# Design review: a nanobody against a bacterial HTH cro/C1-type domain-containing protein

Target, a bacterial HTH cro/C1-type domain-containing protein: MKSLPNIHPGEVLLEEFIVPLGISQNALARATGVPPRRINEIVLGKRSVTADTAVRLAAALGTSERFWLGLQADYDLEEAHRALGPAVDRIARIAA

Starting nanobody, numbered sequentially along the chain: QVQLVESGGGLVQAGGTLKLSCAASGSDPRFLLMAWYRQAPGKQRELVASITFKRRIEYADSVKGRFTISKDNAENTLYLRMNSLKPEDTAVYYCKAKAIVAGDLGDYWGQGTQVTVSS

This is the structural model for those sequences.
Amino acid sequence: MKSLPNIHPGEVLLEEFIVPLGISQNALARATGVPPRRINEIVLGKRSVTADTAVRLAAALGTSERFWLGLQADYDLEEAHRALGPAVDRIARIAA
Amino acid sequence: QVQLVESGGGLVQAGGTLKLSCAASGSDPRFLLMAWYRQAPGKQRELVASITFKRRIEYADSVKGRFTISKDNAENTLYLRMNSLKPEDTAVYYCKAKAIVAGDLGDYWGQGTQVTVSS
């Protein structure tokens, strides 16, 4: 069975916020008070959005904090499913 | 909030063609992902095709080459063109969307449209 494409929060940050706002990654880093490398690594999909970063991005960009954490959670769960593959289907439900 | 309404289902003979539509309405959603799922009687719901906001398209192996997903951004409508239909394509087809709505992330499902392929 084909799984949904896995969308890293960094793709959303770049394409739905940074690009349409016409700002640089360095400008966002200054606005959020984080090192520019953090923004760049998130955009490239090399770094997760932590709760600290989610709070900062939400404040700067006008989203909810759960917006960023939700994107990260969806990404992480899909990566976990891909890594586990059929093994997850062999986990027995604990009886209620 | 966002509502998804599927249409275009029906009865068709094997080898036939159908085009499904999923019309989205609501408060100015920005879609990150839209997808078609299907569920045949007695089976689990399965992913058929998906399209992302960056226009990455993926298909289930069982439909690749026969089905085409597309999205009309002006109409906020997702399509599934289904060619060379087979009896095993018989299922209820559901539209799914992940969207940004008023700065929040939401997951939305339609109620489904029945597709029946007779031999």

No experiment stands behind these structures or binding outcomes; all are predictions.

## CDR1 and CDR2 along the target's N-terminal region

In round 1, the S50Y/K54R variant, changed in CDR2, was predicted to bind the target better and became the parent sequence. Binder S50 had reached only target P5, whereas the tyrosine also covered M1 and L4. Binder R54 kept the lysine's salt bridge to target E11 and added packing against E15. Either longer side chain could have supplied the gain.

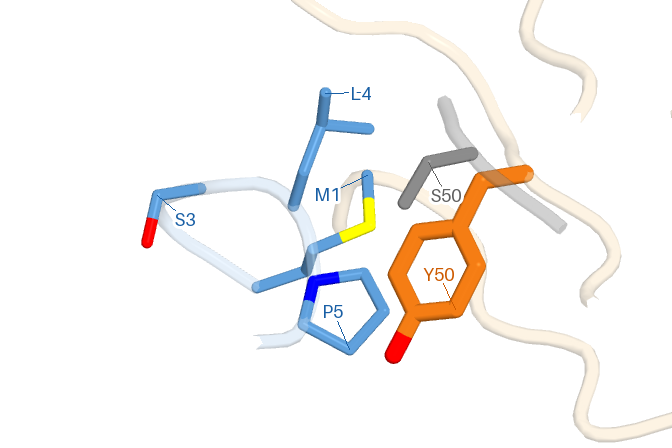
S50Y beside target M1, S3, L4 and P5, with the old side chain gray, the new one orange and target residues blue. These views use one predicted model apiece and draw its polar contacts as dashes; the text goes by what most predictions agree on, which may be fewer bonds.

In round 2, the CDR2 mutation F53W weakened predicted binding and was dropped. Binder F53 had lain against target I7, E11, V12, E15 and E16. Tryptophan kept I7 and E11 and hydrogen-bonded to E16, but left V12 and E15, suggesting that the larger ring fitted this patch less well.

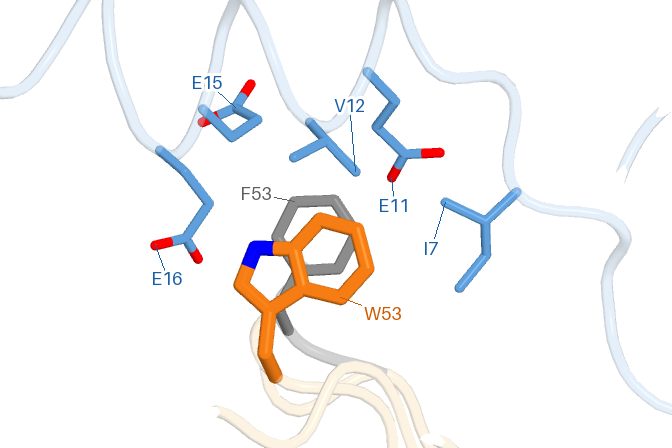
F53W with target I7, E11, V12, E15 and E16.

Round 3 combined A35G in CDR1 with Y59W in CDR2, a large downgrade to predicted binding that was discarded. Binder A35 had only grazed target L4, and glycine made no lasting contact; position 59 traded a glancing touch on target M1 for one on K2. These small changes did not explain the outcome, although binder R30, I100 and G103 also lost contacts.

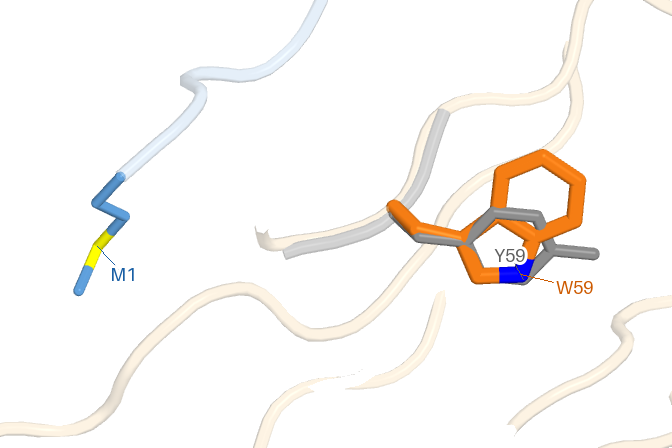
Y59W near target M1.

Upon R30E in CDR1, in round 4, the complex was predicted to form about as readily, and the parent sequence stayed. Binder R30 had made a salt bridge and a hydrogen bond to target E16; glutamate put a like charge there instead. Binder G103 and D104 also lost their hydrogen bonds to target S64. The tolerance suggested that these polar contacts contributed little overall.

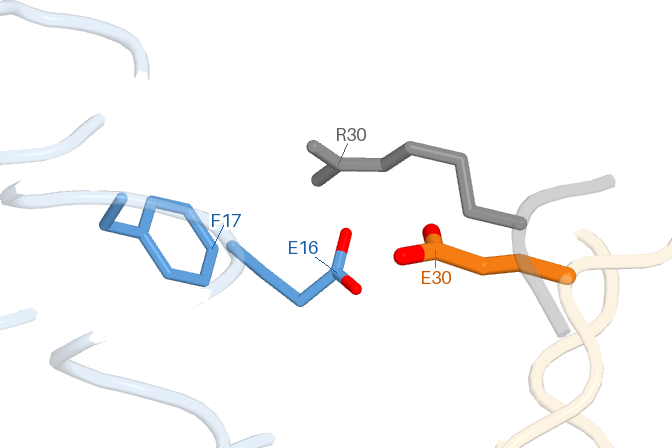
R30E beside target E16 and F17.

With Y50V and F53G in CDR2, in round 5, the modelled binder held the target far less firmly, and the pair was rejected. Binder V50 still reached target M1, L4 and P5, but G53 merely brushed E11. Removing the phenyl ring from its broad patch was the likelier cause, though it was not tested alone.

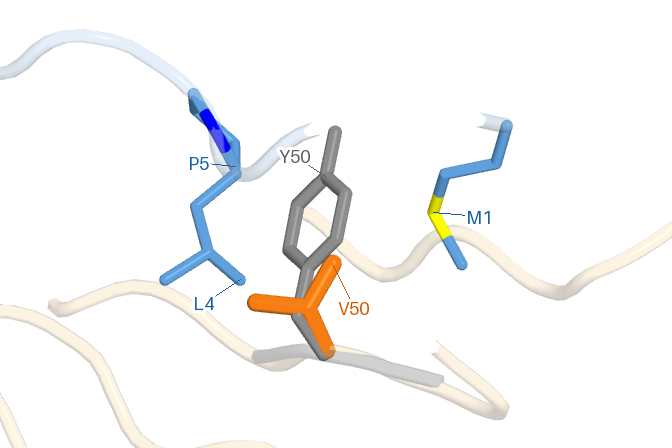
Y50V with target M1, L4 and P5, the old binder laid onto the new pose.

In round 6, the D28S/A35D variant, changed in CDR1, was predicted to bind better and became the parent sequence. Binder position 28 had no stable target contact before or after. D35 packed against target L4, which alanine had only grazed, while binder K96 lost its contact there. Aspartate is an unusual partner for leucine, so the contacts gave no clear explanation, and neither mutation could be credited alone.

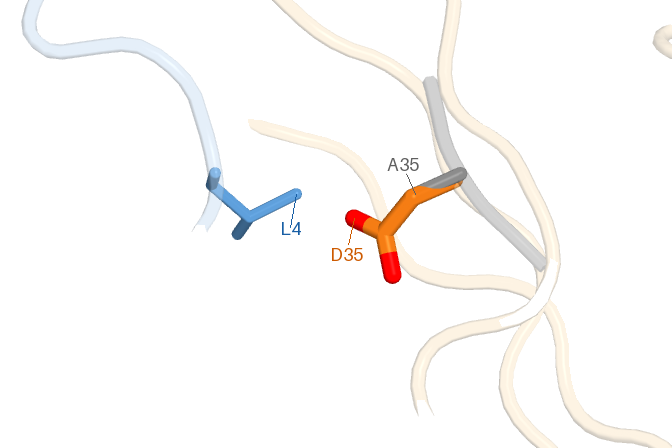
A35D beside target L4.

## CDR3 at target D74

In round 7, the CDR3 mutation D107Y strengthened predicted binding and was carried into the parent sequence. Binder D107 had placed a negative charge near target D74. Tyrosine instead hydrogen-bonded to D74 and packed against it, with no other contacts changing. Relief of repulsion and the new interactions probably both helped.

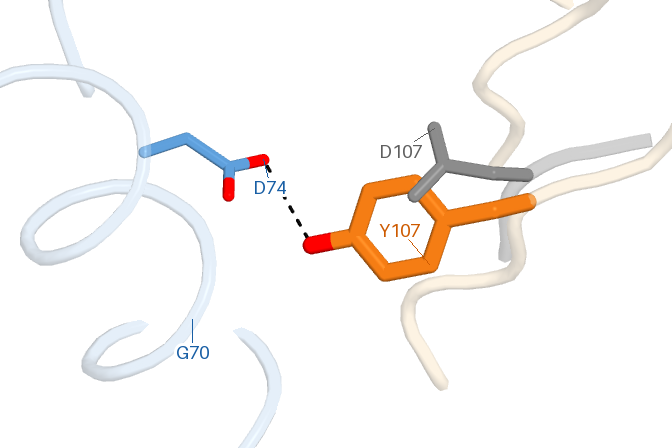
D107Y with target G70 and D74.

## The target's E11–F17 helical face

Round 8 paired F53R with R54F in CDR2, a steep downgrade to predicted binding that was not kept. Binder R53 formed a salt bridge to target E16, and F54 took over packing on I7, E11, V12 and E15. The salt bridge from position 54 to E11 disappeared, as did binder I100's contact with target F17. Ring and charge were apparently not interchangeable between these neighbors.

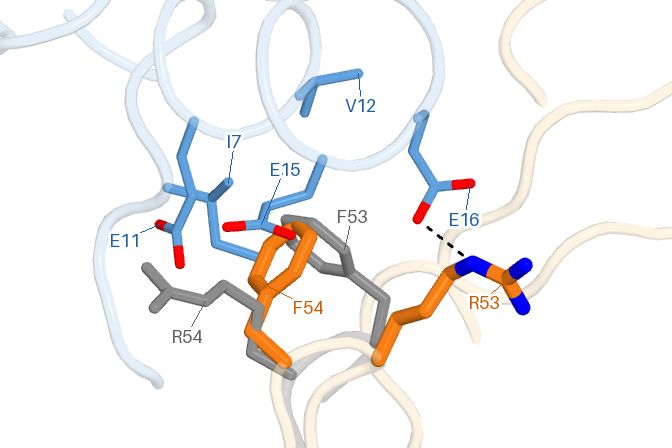
F53R and R54F with target I7, E11, V12, E15 and E16.

Upon F53N and Y59E in CDR2, in round 9, the complex was predicted to form less readily, so the parent sequence stood. Binder N53 hydrogen-bonded to target E16 but abandoned the rest of the phenylalanine's patch, and R54 lost its salt bridge to target E11. Position 59 exchanged a backbone hydrogen bond to target K2 for a faint touch on M1. Any of these losses could have mattered.

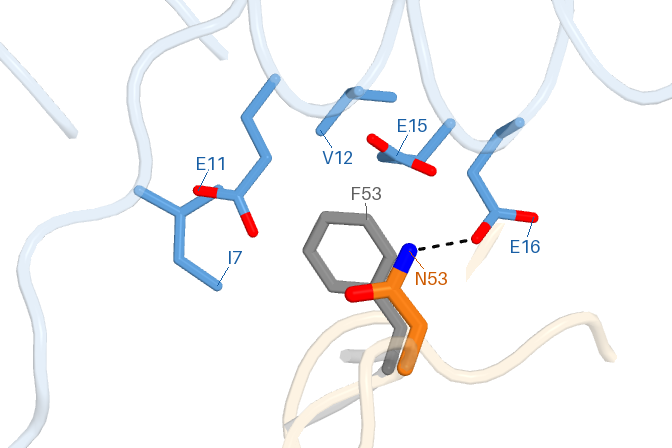
F53N with target I7, E11, V12, E15 and E16.

With F53M in CDR2 and I100Y in CDR3, in round 10, the binder was predicted to hold the target much less firmly, and both were set aside. Binder M53 retained most of the patch but missed target I7. Y100 kept target F67 and gained V12, giving up E16 and F17. Binder R54 again lost its salt bridge. Both replacements offered nonpolar surface, so shape may have been the problem.

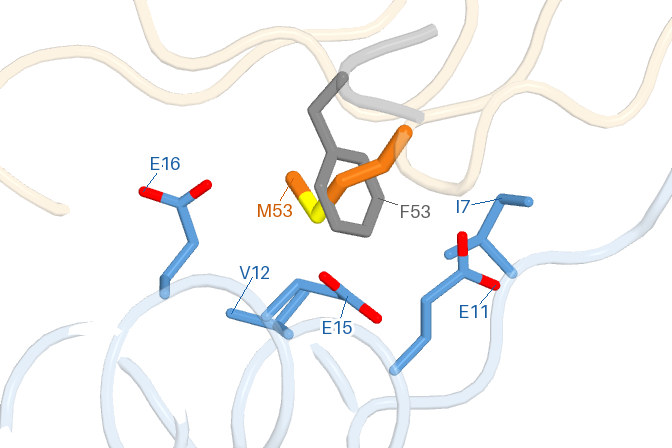
F53M with target I7, E11, V12, E15 and E16.

In round 11, the R54Y/Y59L variant, changed in CDR2, was predicted to bind far worse and was dropped. Binder Y54 offered target E11 a neutral hydrogen bond in place of a salt bridge and no longer reached E15. L59 lost the backbone hydrogen bond to target K2. A cation plausibly suited these glutamates better, but the mutations were not separated.

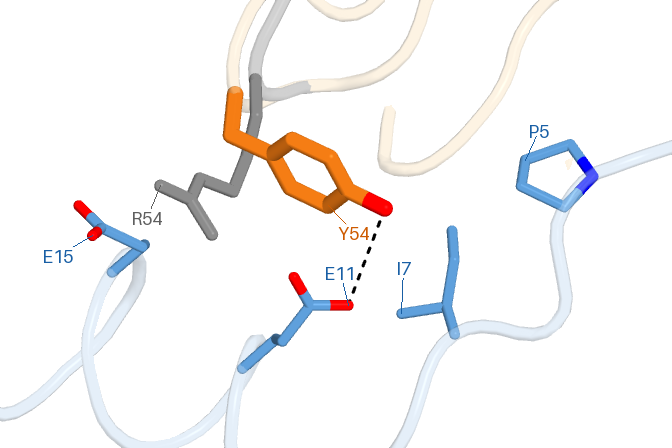
R54Y with target P5, I7, E11 and E15.

In round 12, the CDR1 mutation L32V sharply weakened predicted binding and was rejected. Binder L32 had packed on target V12, whereas valine contacted I7 instead. A salt bridge gained between binder R56 and target E11 did not compensate. Leucine's reach to V12 may have been important, although this small shift hardly accounted for so large an effect.

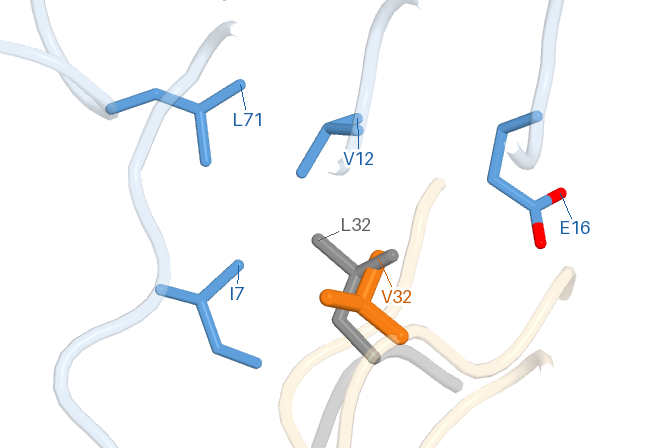
L32V with target I7, V12, E16 and L71.

## The target's N-terminal loop and F67–D74 helix

Round 13 brought Y50S in CDR2 and Y107N in CDR3, a downgrade to predicted binding that was not adopted. Binder S50 kept target P5 but lost L4, as did binder D35, and N107 made no lasting contact with the target. New contacts from binder T52 and R56 apparently could not replace the tyrosines, whose separate contributions remained unresolved.

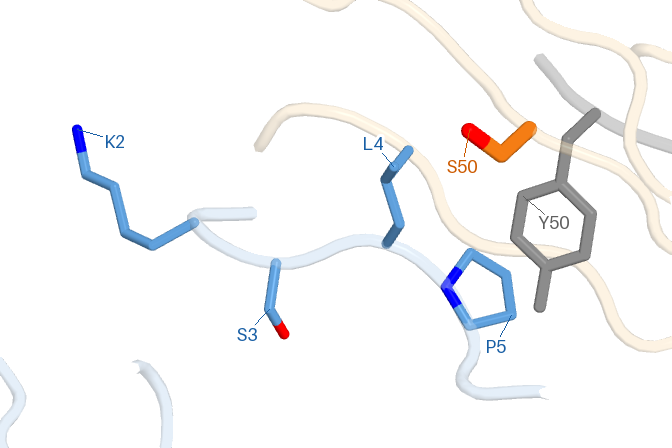
Y50S with target K2, S3, L4 and P5.

Upon I100M in CDR3, in round 14, the modelled complex formed about as readily, leaving the parent sequence unchanged. Methionine kept the isoleucine's packing on target F17 and F67 but lost E16, while binder L32 gained contact with F67. A flexible nonpolar chain seemed sufficient against these phenylalanines.

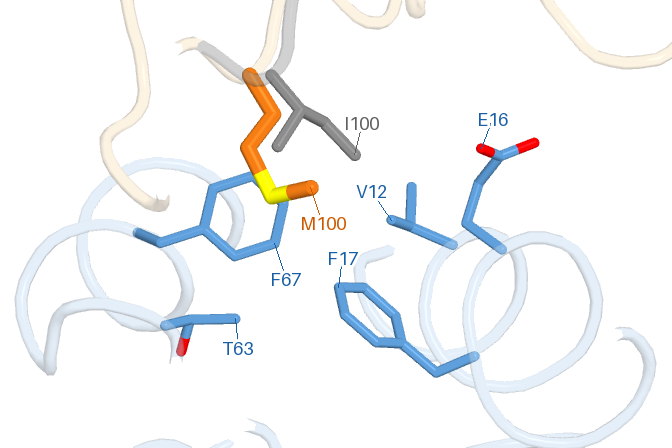
I100M with target V12, E16, F17, T63 and F67.

With I100V and L105D in CDR3, in round 15, the binder was predicted to hold the target far less firmly, and the pair was discarded. Binder I100 had packed on target E16, F17 and F67, and L105 on F67, G70 and L71. The variant could not be docked reliably, so its contacts were unknown. A charge against that nonpolar surface was a plausible cause, but the shorter valine may have contributed.

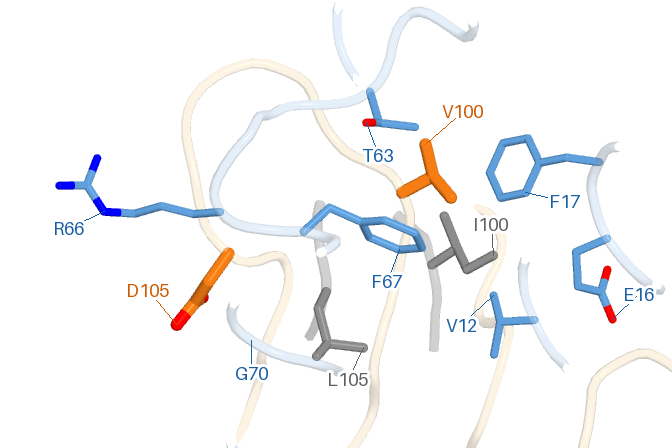
I100V and L105D, in an uncertain pose, with target V12, E16, F17, T63, R66, F67 and G70.

In round 16, the variant with L33T in CDR1 and Y107S in CDR3 was predicted to bind much worse and was dropped. Binder L33 had packed on target L4 and P5; threonine only skimmed P5 and I7. S107 lost both the hydrogen bond and the packing at target D74. The smaller polar side chains probably left both areas poorly covered.

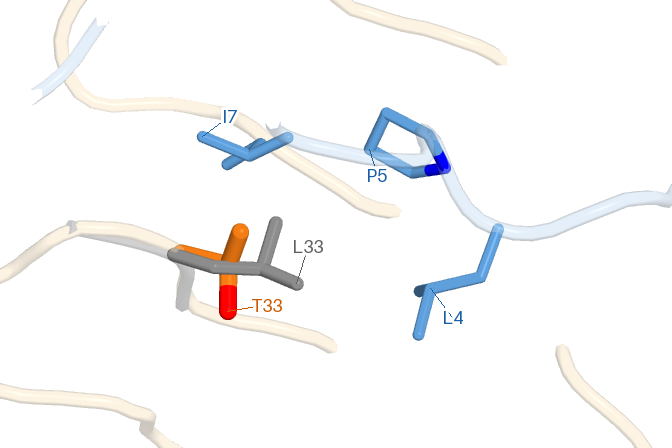
L33T with target L4, P5 and I7.

## The whole interface

The best design came from round 7 and carried D28S, A35D, S50Y, K54R and D107Y. It was predicted to bind far better than the starting nanobody, with a confidently modelled interface.

Final sequence: QVQLVESGGGLVQAGGTLKLSCAASGSSPRFLLMDWYRQAPGKQRELVAYITFRRRIEYADSVKGRFTISKDNAENTLYLRMNSLKPEDTAVYYCKAKAIVAGDLGYYWGQGTQVTVSS

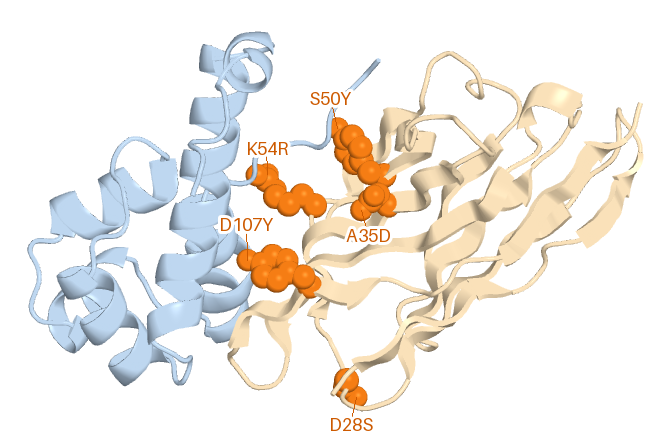
The final complex, with the target pale blue, the binder pale orange and side chains that differ from the start as orange spheres.

The predictions favored well-fitted nonpolar side chains at the center of the site: binder L32 on target V12, F53 across the I7–E16 patch, isoleucine or methionine at 100 against F17 and F67, and L105 on F67, G70 and L71. Binder L33, L47 and Y50 covered the target's N-terminal loop around L4. Among the target's acidic residues, E11 appeared to suit a cation at binder 54, and D74 suited binder Y107 alongside the K98 salt bridge. The salt bridge from binder R30 to target E16 looked dispensable.

The predictions argued against shortening L32 to valine, enlarging F53 to tryptophan, or leaving aspartate at 107. Every other replacement of F53 also fared worse, as did small polar residues at 33 or 107, aspartate at 105 and neutral residues at 54, but those came in paired mutations and are less certain warnings.